# Side-chain replacements in a minibinder against a deazaflavin-dependent oxidoreductase

The target was a nitroreductase family deazaflavin-dependent oxidoreductase from Streptomycetaceae.

Target sequence: MLFQQAHIEAYESSDGKIGHEWMEGVYTLVLHTVGRTSGAVRKFAVIYREVDGRYVLVASRGGMDTHPNWYLNLVAQPEVQVQVAAEKFTVRAHTAEGPERAALWPLMVETFPTYAEYQQMTSRVLPVVVLTRV

Starting binder sequence: MEVIMVLSEFERLMRKIREKGWFEVVPEYSVDKEGEIVTARFPEKHKLKVLEVLDEVIGDDED

A model of the two together, with the target as the first chain:
Amino acid sequence: MLFQQAHIEAYESSDGKIGHEWMEGVYTLVLHTVGRTSGAVRKFAVIYREVDGRYVLVASRGGMDTHPNWYLNLVAQPEVQVQVAAEKFTVRAHTAEGPERAALWPLMVETFPTYAEYQQMTSRVLPVVVLTRV
Amino acid sequence: MEVIMVLSEFERLMRKIREKGWFEVVPEYSVDKEGEIVTARFPEKHKLKVLEVLDEVIGDDED
Repeated sequence: MLFQQAHIEAYESSDGKIGHEWMEGVYTLVLHTVGRTSGAVRKFAVIYREVDGRYVLVASRGGMDTHPNWYLNLVAQPEVQVQVAAEKFTVRAHTAEGPERAALWPLMVETFPTYAEYQQMTSRVLPVVVLTRV
Repeated sequence: MEVIMVLSEFERLMRKIREKGWFEVVPEYSVDKEGEIVTARFPEKHKLKVLEVLDEVIGDDED
């Protein structure tokens, strides 16, 4: 499987033909965040699941007790570009709460069972992020 | 498990693994002709540990 710089380069240069499927049955998108300190665009290849026309992520940071910086940047500037396979478009991010999170979390564990392992490692409630096309 | 990454990311990954005290998590690896791309193969028994650190590295990346 590809990782970050090599993953993103292959993804962008192939219109997602290389890198959209990261490992068997696990799909990624390229997320363009805005750095909350620098203002620079930062790109990340992150796992997603499409649910009812929206793109769902988990801010897991491998089960660490603190949020990943890409999530904090996304909260600070929630309208961002993404690439999903060959499509590039703008989304607005929100963090799923309450019943919405309760419905989405099991789907994300079904997509990538390792998320359940990460949740066991920490008392931090791993954020479930919903990307909606704008 | 096989991971393909730039050299600087491989160095960060291995530093994080050592910081966690996981000295048994050792890949077989090769570097391309230009010295820029690493192909690393980790034993499958360490898959969860490797995935954990890869996701941590993504989360550390900030401006």

Every structure and every effect on binding described here was predicted by computation, not measured.

## E to Y at position 9

For this binder, E to Y at position 9 was predicted to hinder binding severely. In the binder's first helix, E9 had rested against target F3 and hydrogen-bonded to the backbone of target Q5. The candidate could not be placed reliably on the target, so its contacts were unknown, but a bulky ring may have been unable to reproduce glutamate's hydrogen bond.

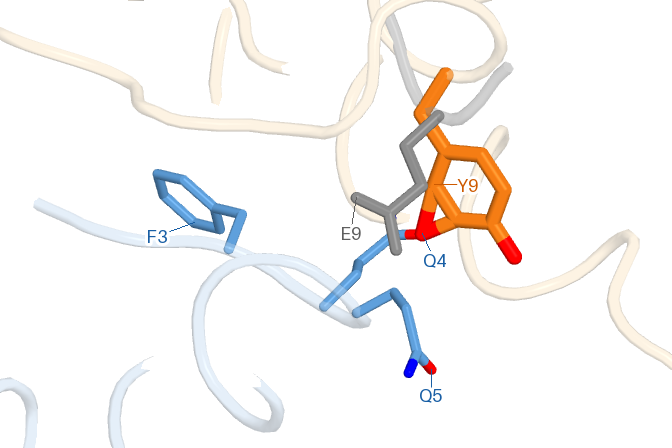
E to Y at position 9, with the old side chain in gray, the new one in orange, and target F3, Q4 and Q5 in blue. In every panel, a dashed line is a polar contact in that particular model; the text counts only contacts that most of the models share.

## I to L at position 58

Relative to the baseline, still the starting design, I to L at position 58 greatly weakened the modelled association. In the binder's second helix, I58 had touched target F3, Q4 and F44, while leucine reached only the first two. The backbone of binder L51 also lost its hydrogen bond to target Y118. Because leucine matches isoleucine in size but branches farther from the backbone, shape probably mattered here.

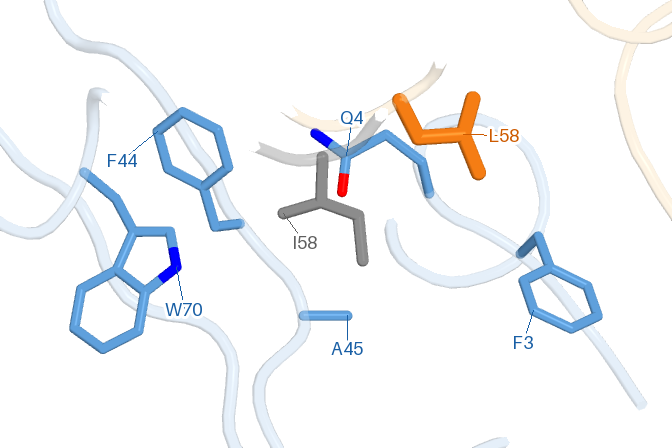
I to L at position 58, among target F3, Q4, F44, A45 and W70.

## S to D at position 8

Modelling S to D at position 8 suggested essentially unchanged binding. Neither residue made a lasting contact with the target from this spot in the first helix, which may explain why the added charge was tolerated. The baseline kept its serine.

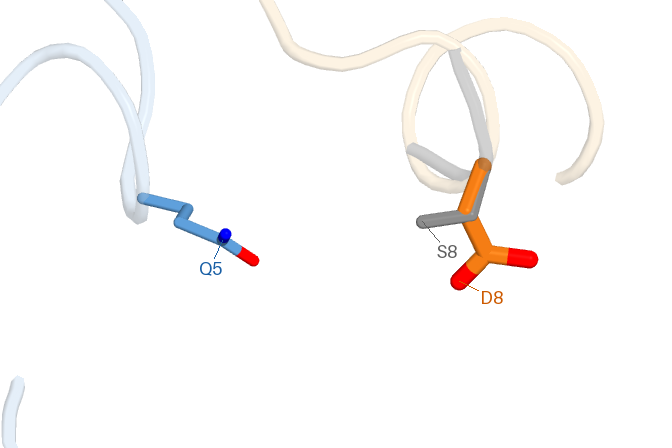
S to D at position 8, shown with target Q5.

## I to F at position 58

With I to F at position 58, predicted binding went down sharply. Isoleucine had fitted against target F3, Q4 and F44, whereas the phenylalanine candidate found no dependable binding position. Aromatic neighbours can make another ring look attractive, but this site probably lacked room for one.

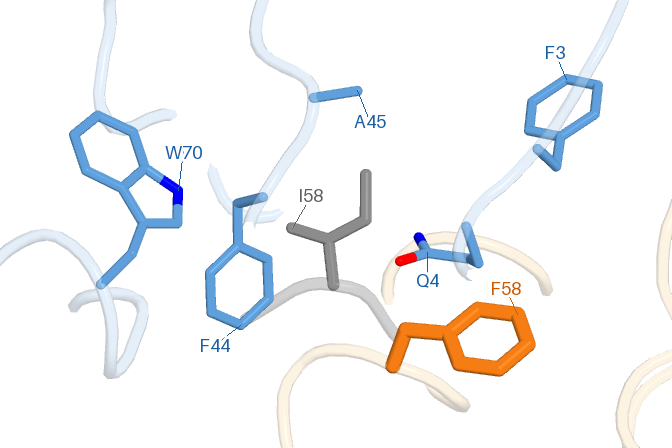
I to F at position 58, with target F3, Q4, F44, A45 and W70.

## K to Q at position 20

Following K to Q at position 20, the binder was expected to bind far less tightly. Binder K20, in the first helix, had only grazed target M64, and the candidate's placement on the target was uncertain. The replacement removed a positive charge, but so faint a contact did not explain so large an effect.

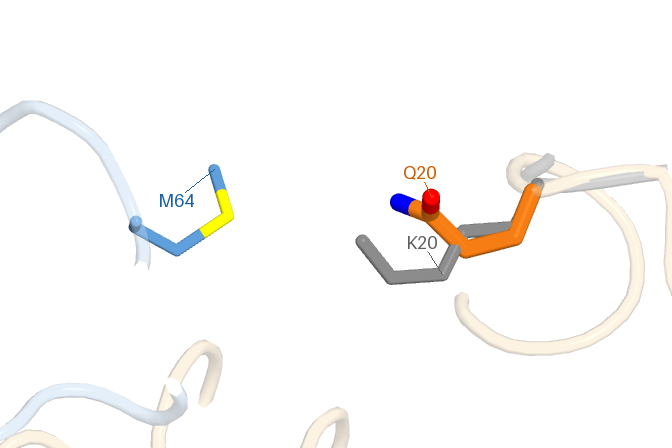
K to Q at position 20 near target M64, with the candidate laid onto the baseline's pose.

## G to A at position 59

G to A at position 59 hindered this binder's computed binding. Near the end of the second helix, the backbone of G59 had hydrogen-bonded to both the backbone and the side chain of target N69. Alanine lost those bonds and leaned on target R61, while binder L51 and D55 lost hydrogen bonds to target Y118 and S60, respectively. Even a methyl group seemed to prevent the close approach that glycine allowed.

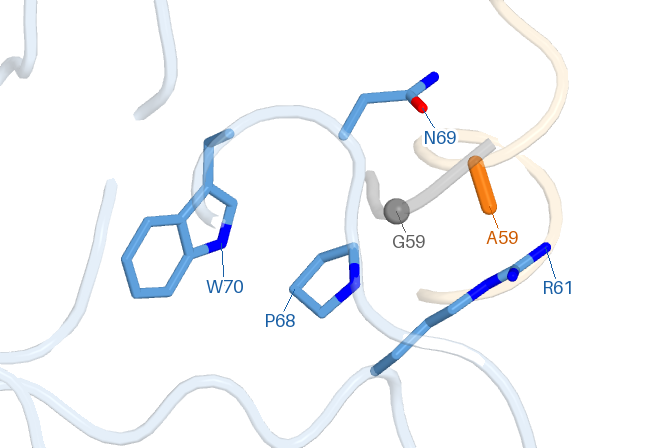
G to A at position 59, beside target R61, P68, N69 and W70.

## L to M at position 48, V to A at position 53, E to S at position 62

Compared with the baseline, L to M at position 48, V to A at position 53 and E to S at position 62 together strengthened the predicted association. In the second helix, L48 had only brushed target T114 and E117, and the longer, more flexible methionine settled against both. Position 53 had no persistent target contact before or after.

In the binder's tail, E62 had made a backbone hydrogen bond to target R42. Serine lay against target N69 instead, and the backbone of binder D60 gained a hydrogen bond to that same residue. A closer fit in either region could have helped, but no replacement was tested alone. All three were carried forward as the new baseline.

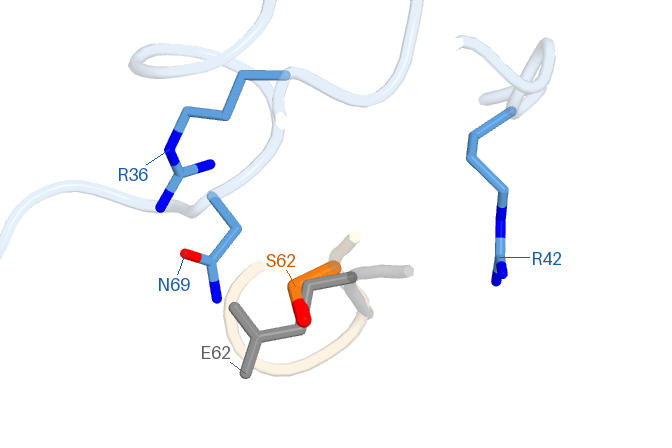
E to S at position 62, with target R36, R42 and N69.

## E to I at position 52

The calculation for E to I at position 52 suggested better binding. In the second helix, E52 had lain against target G62, Y118 and M121. Isoleucine kept those contacts, although this position's backbone hydrogen bond to target Y118 disappeared, as did the contact between binder L51 and target M1. A hydrocarbon side chain plausibly suited the tyrosine and methionine surface better than a carboxylate, which is costly to shield from water. I52 joined the baseline.

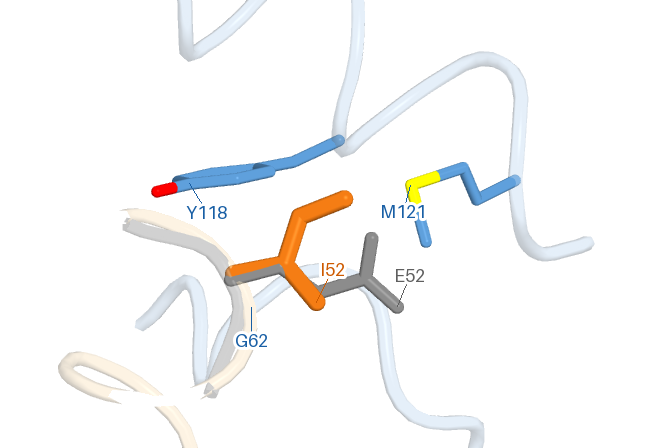
E to I at position 52, against target G62, Y118 and M121.

## V to L at position 57, I to V at position 58, S to K at position 62

With V to L at position 57, I to V at position 58 and S to K at position 62, predicted binding stayed about level. Binder L57 still touched target F3, and V58 met target F44 as well as the F3 and Q4 that isoleucine touched in this baseline. Binder K62 kept a backbone hydrogen bond to target R42, which S62 also made by now, but lost contact with target N69.

Valine branches next to the backbone as isoleucine does, which may have made it acceptable, although opposing effects could have cancelled. None of the three was retained.

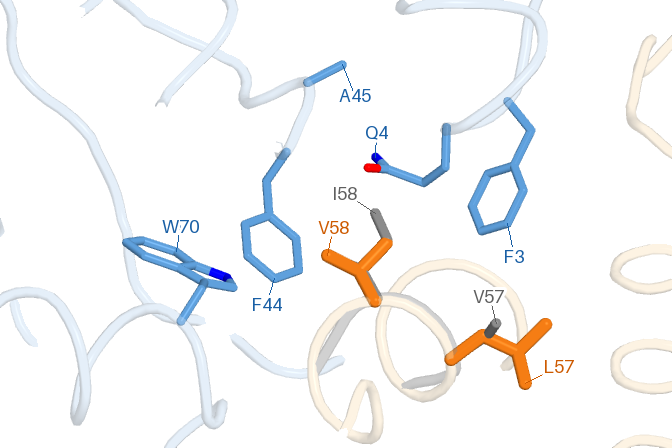
I to V at position 58 and V to L at position 57, with target F3, Q4, F44, A45 and W70.

## G to Y at position 59

After G to Y at position 59, the binder was predicted to hold the target much less tightly. Tyrosine spread across target F44, R61, P68 and W70, but glycine's hydrogen bonds to target N69 vanished. Binder E9 also lost its hold on target F3 and Q5. The ring apparently displaced the binder, at a cost that its new contacts could not repay.

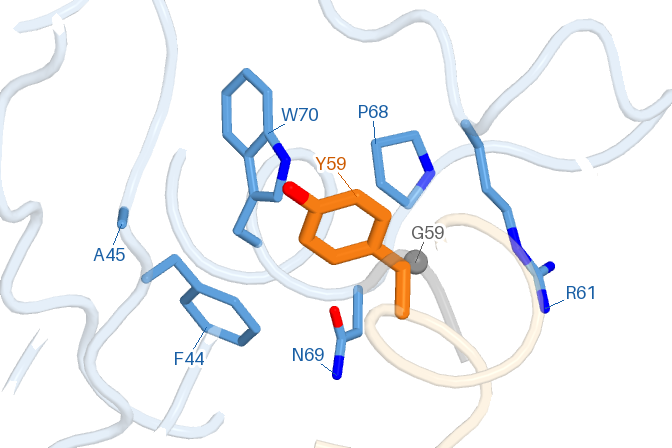
G to Y at position 59, among target F44, A45, R61, P68, N69 and W70.

## D to Q at position 55, I to Y at position 58, G to M at position 59

For this binder, combining D to Q at position 55, I to Y at position 58 and G to M at position 59 greatly hindered modelled binding. Binder D55, in the second helix, had hydrogen-bonded to target S60 and the backbone of target R61 and G62. Glutamine touched that loop without making those bonds. Binder Y58 gained a hydrogen bond to the backbone of target A45 but left target F3, and M59 touched target N69 without glycine's hydrogen bonds. Any of these changes could have contributed.

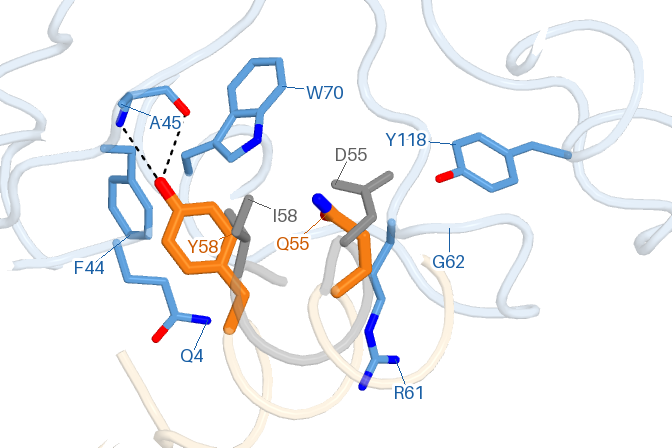
D to Q at position 55 and I to Y at position 58, with target residues including F44, A45, R61 and G62.

## D to E at position 55

Modelling D to E at position 55 pointed to poorer binding. Glutamate remained against target R61 and G62 but lost aspartate's hydrogen bonds to that loop. Target Y118 also lost its contacts with binder positions 52 and 55 and its hydrogen bond to binder L51. Since the charge was unchanged, the extra methylene probably carried the carboxylate out of bonding position.

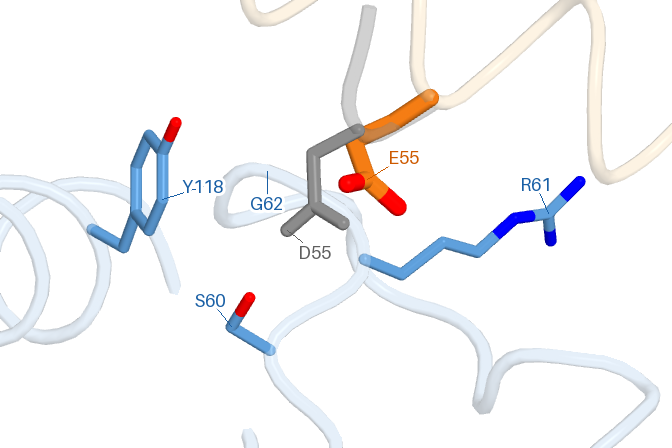
D to E at position 55, beside target S60, R61, G62 and Y118.

## E to D at position 2

With E to D at position 2, computed binding more or less stayed put. In the binder's first strand, both residues made the same backbone-to-backbone hydrogen bond with target M1. Shortening the side chain probably mattered little because the main chain supplied the contact. The baseline kept E2.

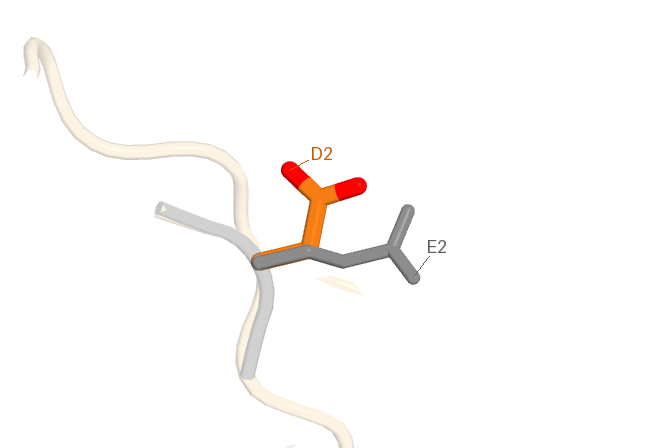
E to D at position 2, with no target residue near enough to be drawn.

## I to H at position 4, D to N at position 55, I to F at position 58

Following I to H at position 4, D to N at position 55 and I to F at position 58, the binder was expected to bind far more weakly. Binder I4 had paired its backbone with target M1 and F3 and rested on target L2. Binder D55 had bonded to the target's S60 loop, and I58 had touched target F3 and Q4.

No trustworthy complex emerged to show new contacts. Phenylalanine at position 58 had already fared badly alone, so the cost of the other two replacements could not be judged.

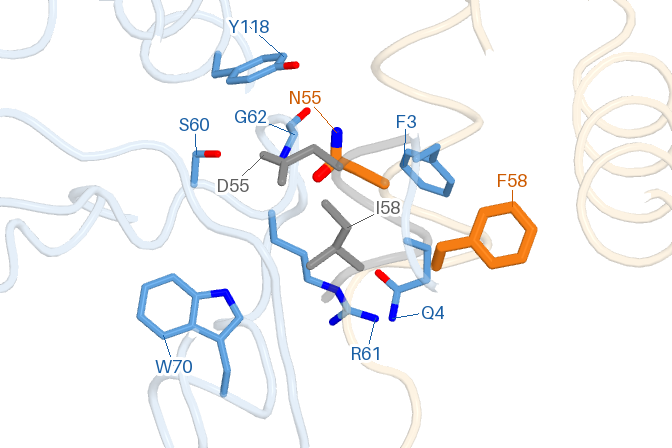
D to N at position 55 and I to F at position 58, with target residues including F3, Q4, S60, R61 and G62.

## G to A at position 59, revisited

Relative to the baseline, now carrying M48, I52, A53 and S62, G to A at position 59 greatly weakened the predicted association. The hydrogen bonds to target N69 disappeared again, and this time alanine scarcely reached target R61. Binder I52 also came away from target G62 and Y118, suggesting that one methyl group could disturb contacts two helical turns away.

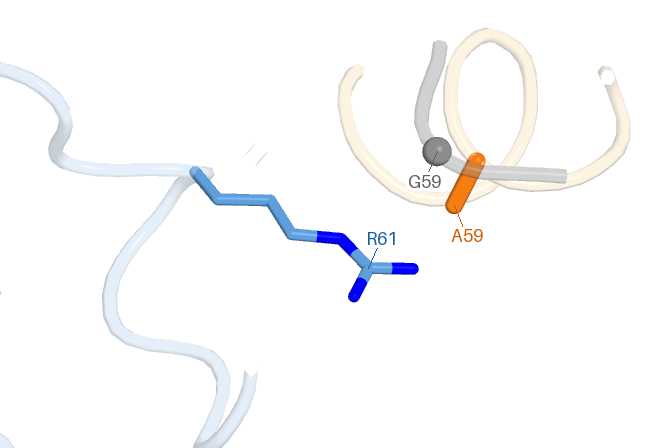
G to A at position 59 near target R61, with the baseline binder laid onto the candidate's pose.

## E to S at position 2, I to Y at position 52, I to V at position 58

The calculation for E to S at position 2, I to Y at position 52 and I to V at position 58 suggested poorer binding. Binder S2 preserved the backbone bond to target M1, and V58 kept target F3 and Q4 while adding F44. Binder Y52 stayed on target M121 but exchanged target G62 and Y118 for M64. Nearby, binder D55 lost its hydrogen bonds to target S60 and R61. The bulky tyrosine was a plausible cause, though it was never tested alone.

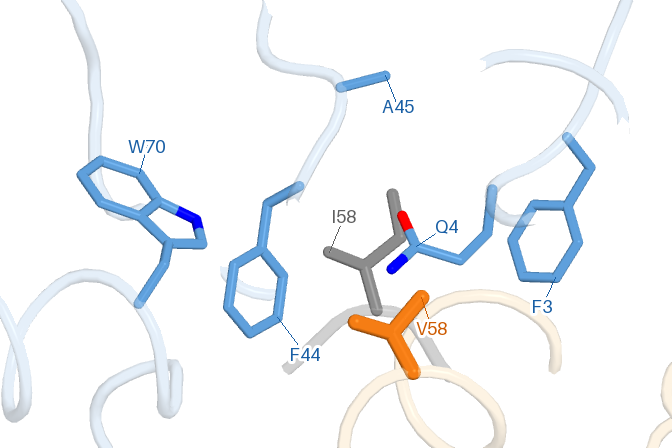
I to V at position 58, with target F3, Q4, F44, A45 and W70.

## The resulting design and what the target favored

The best design overall combined L to M at position 48, E to I at position 52, V to A at position 53 and E to S at position 62. It was predicted to bind better than the starting design, and its interface was modelled with confidence.

Final binder sequence: MEVIMVLSEFERLMRKIREKGWFEVVPEYSVDKEGEIVTARFPEKHKMKVLIALDEVIGDDSD

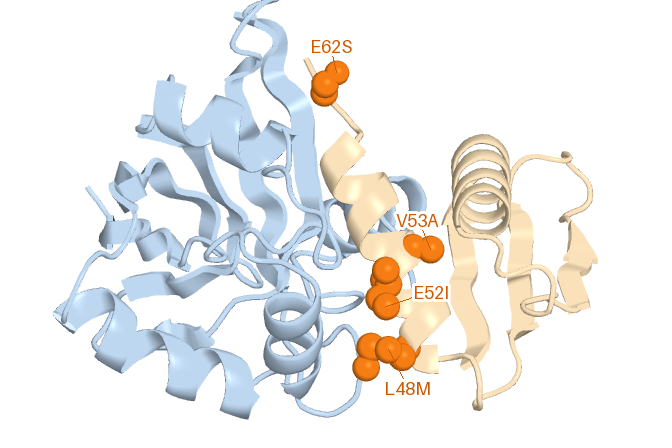
The whole final complex, with the target in pale blue, the binder in pale orange and the side chains that differ from the start as orange spheres.

The predictions favored a binder whose first strand paired with the target's N-terminus through the backbone at positions 2 and 4, with glutamate preferred to tyrosine at position 9. At the other end, binder D60 and D61 formed salt bridges with target R61 and R42, respectively, and binder D63 hydrogen-bonded to target T37 and S38, though these aspartates were never varied.

The clearest preferences lay along the second helix: hydrophobic isoleucine at position 52 against target Y118 and M121, a short aspartate at 55 for the target's S60 loop, isoleucine or perhaps valine at 58 beside target F3, and glycine at 59 next to target N69. Binder M48, A53 and S62 were favored as a group.

The predictions argued against longer side chains at position 55, leucine or aromatic rings at 58, every side chain tried at 59 and, for unclear reasons, glutamine at 20. Overall, they favored refining the packing while preserving the hydrogen bonds of binder D55 and G59.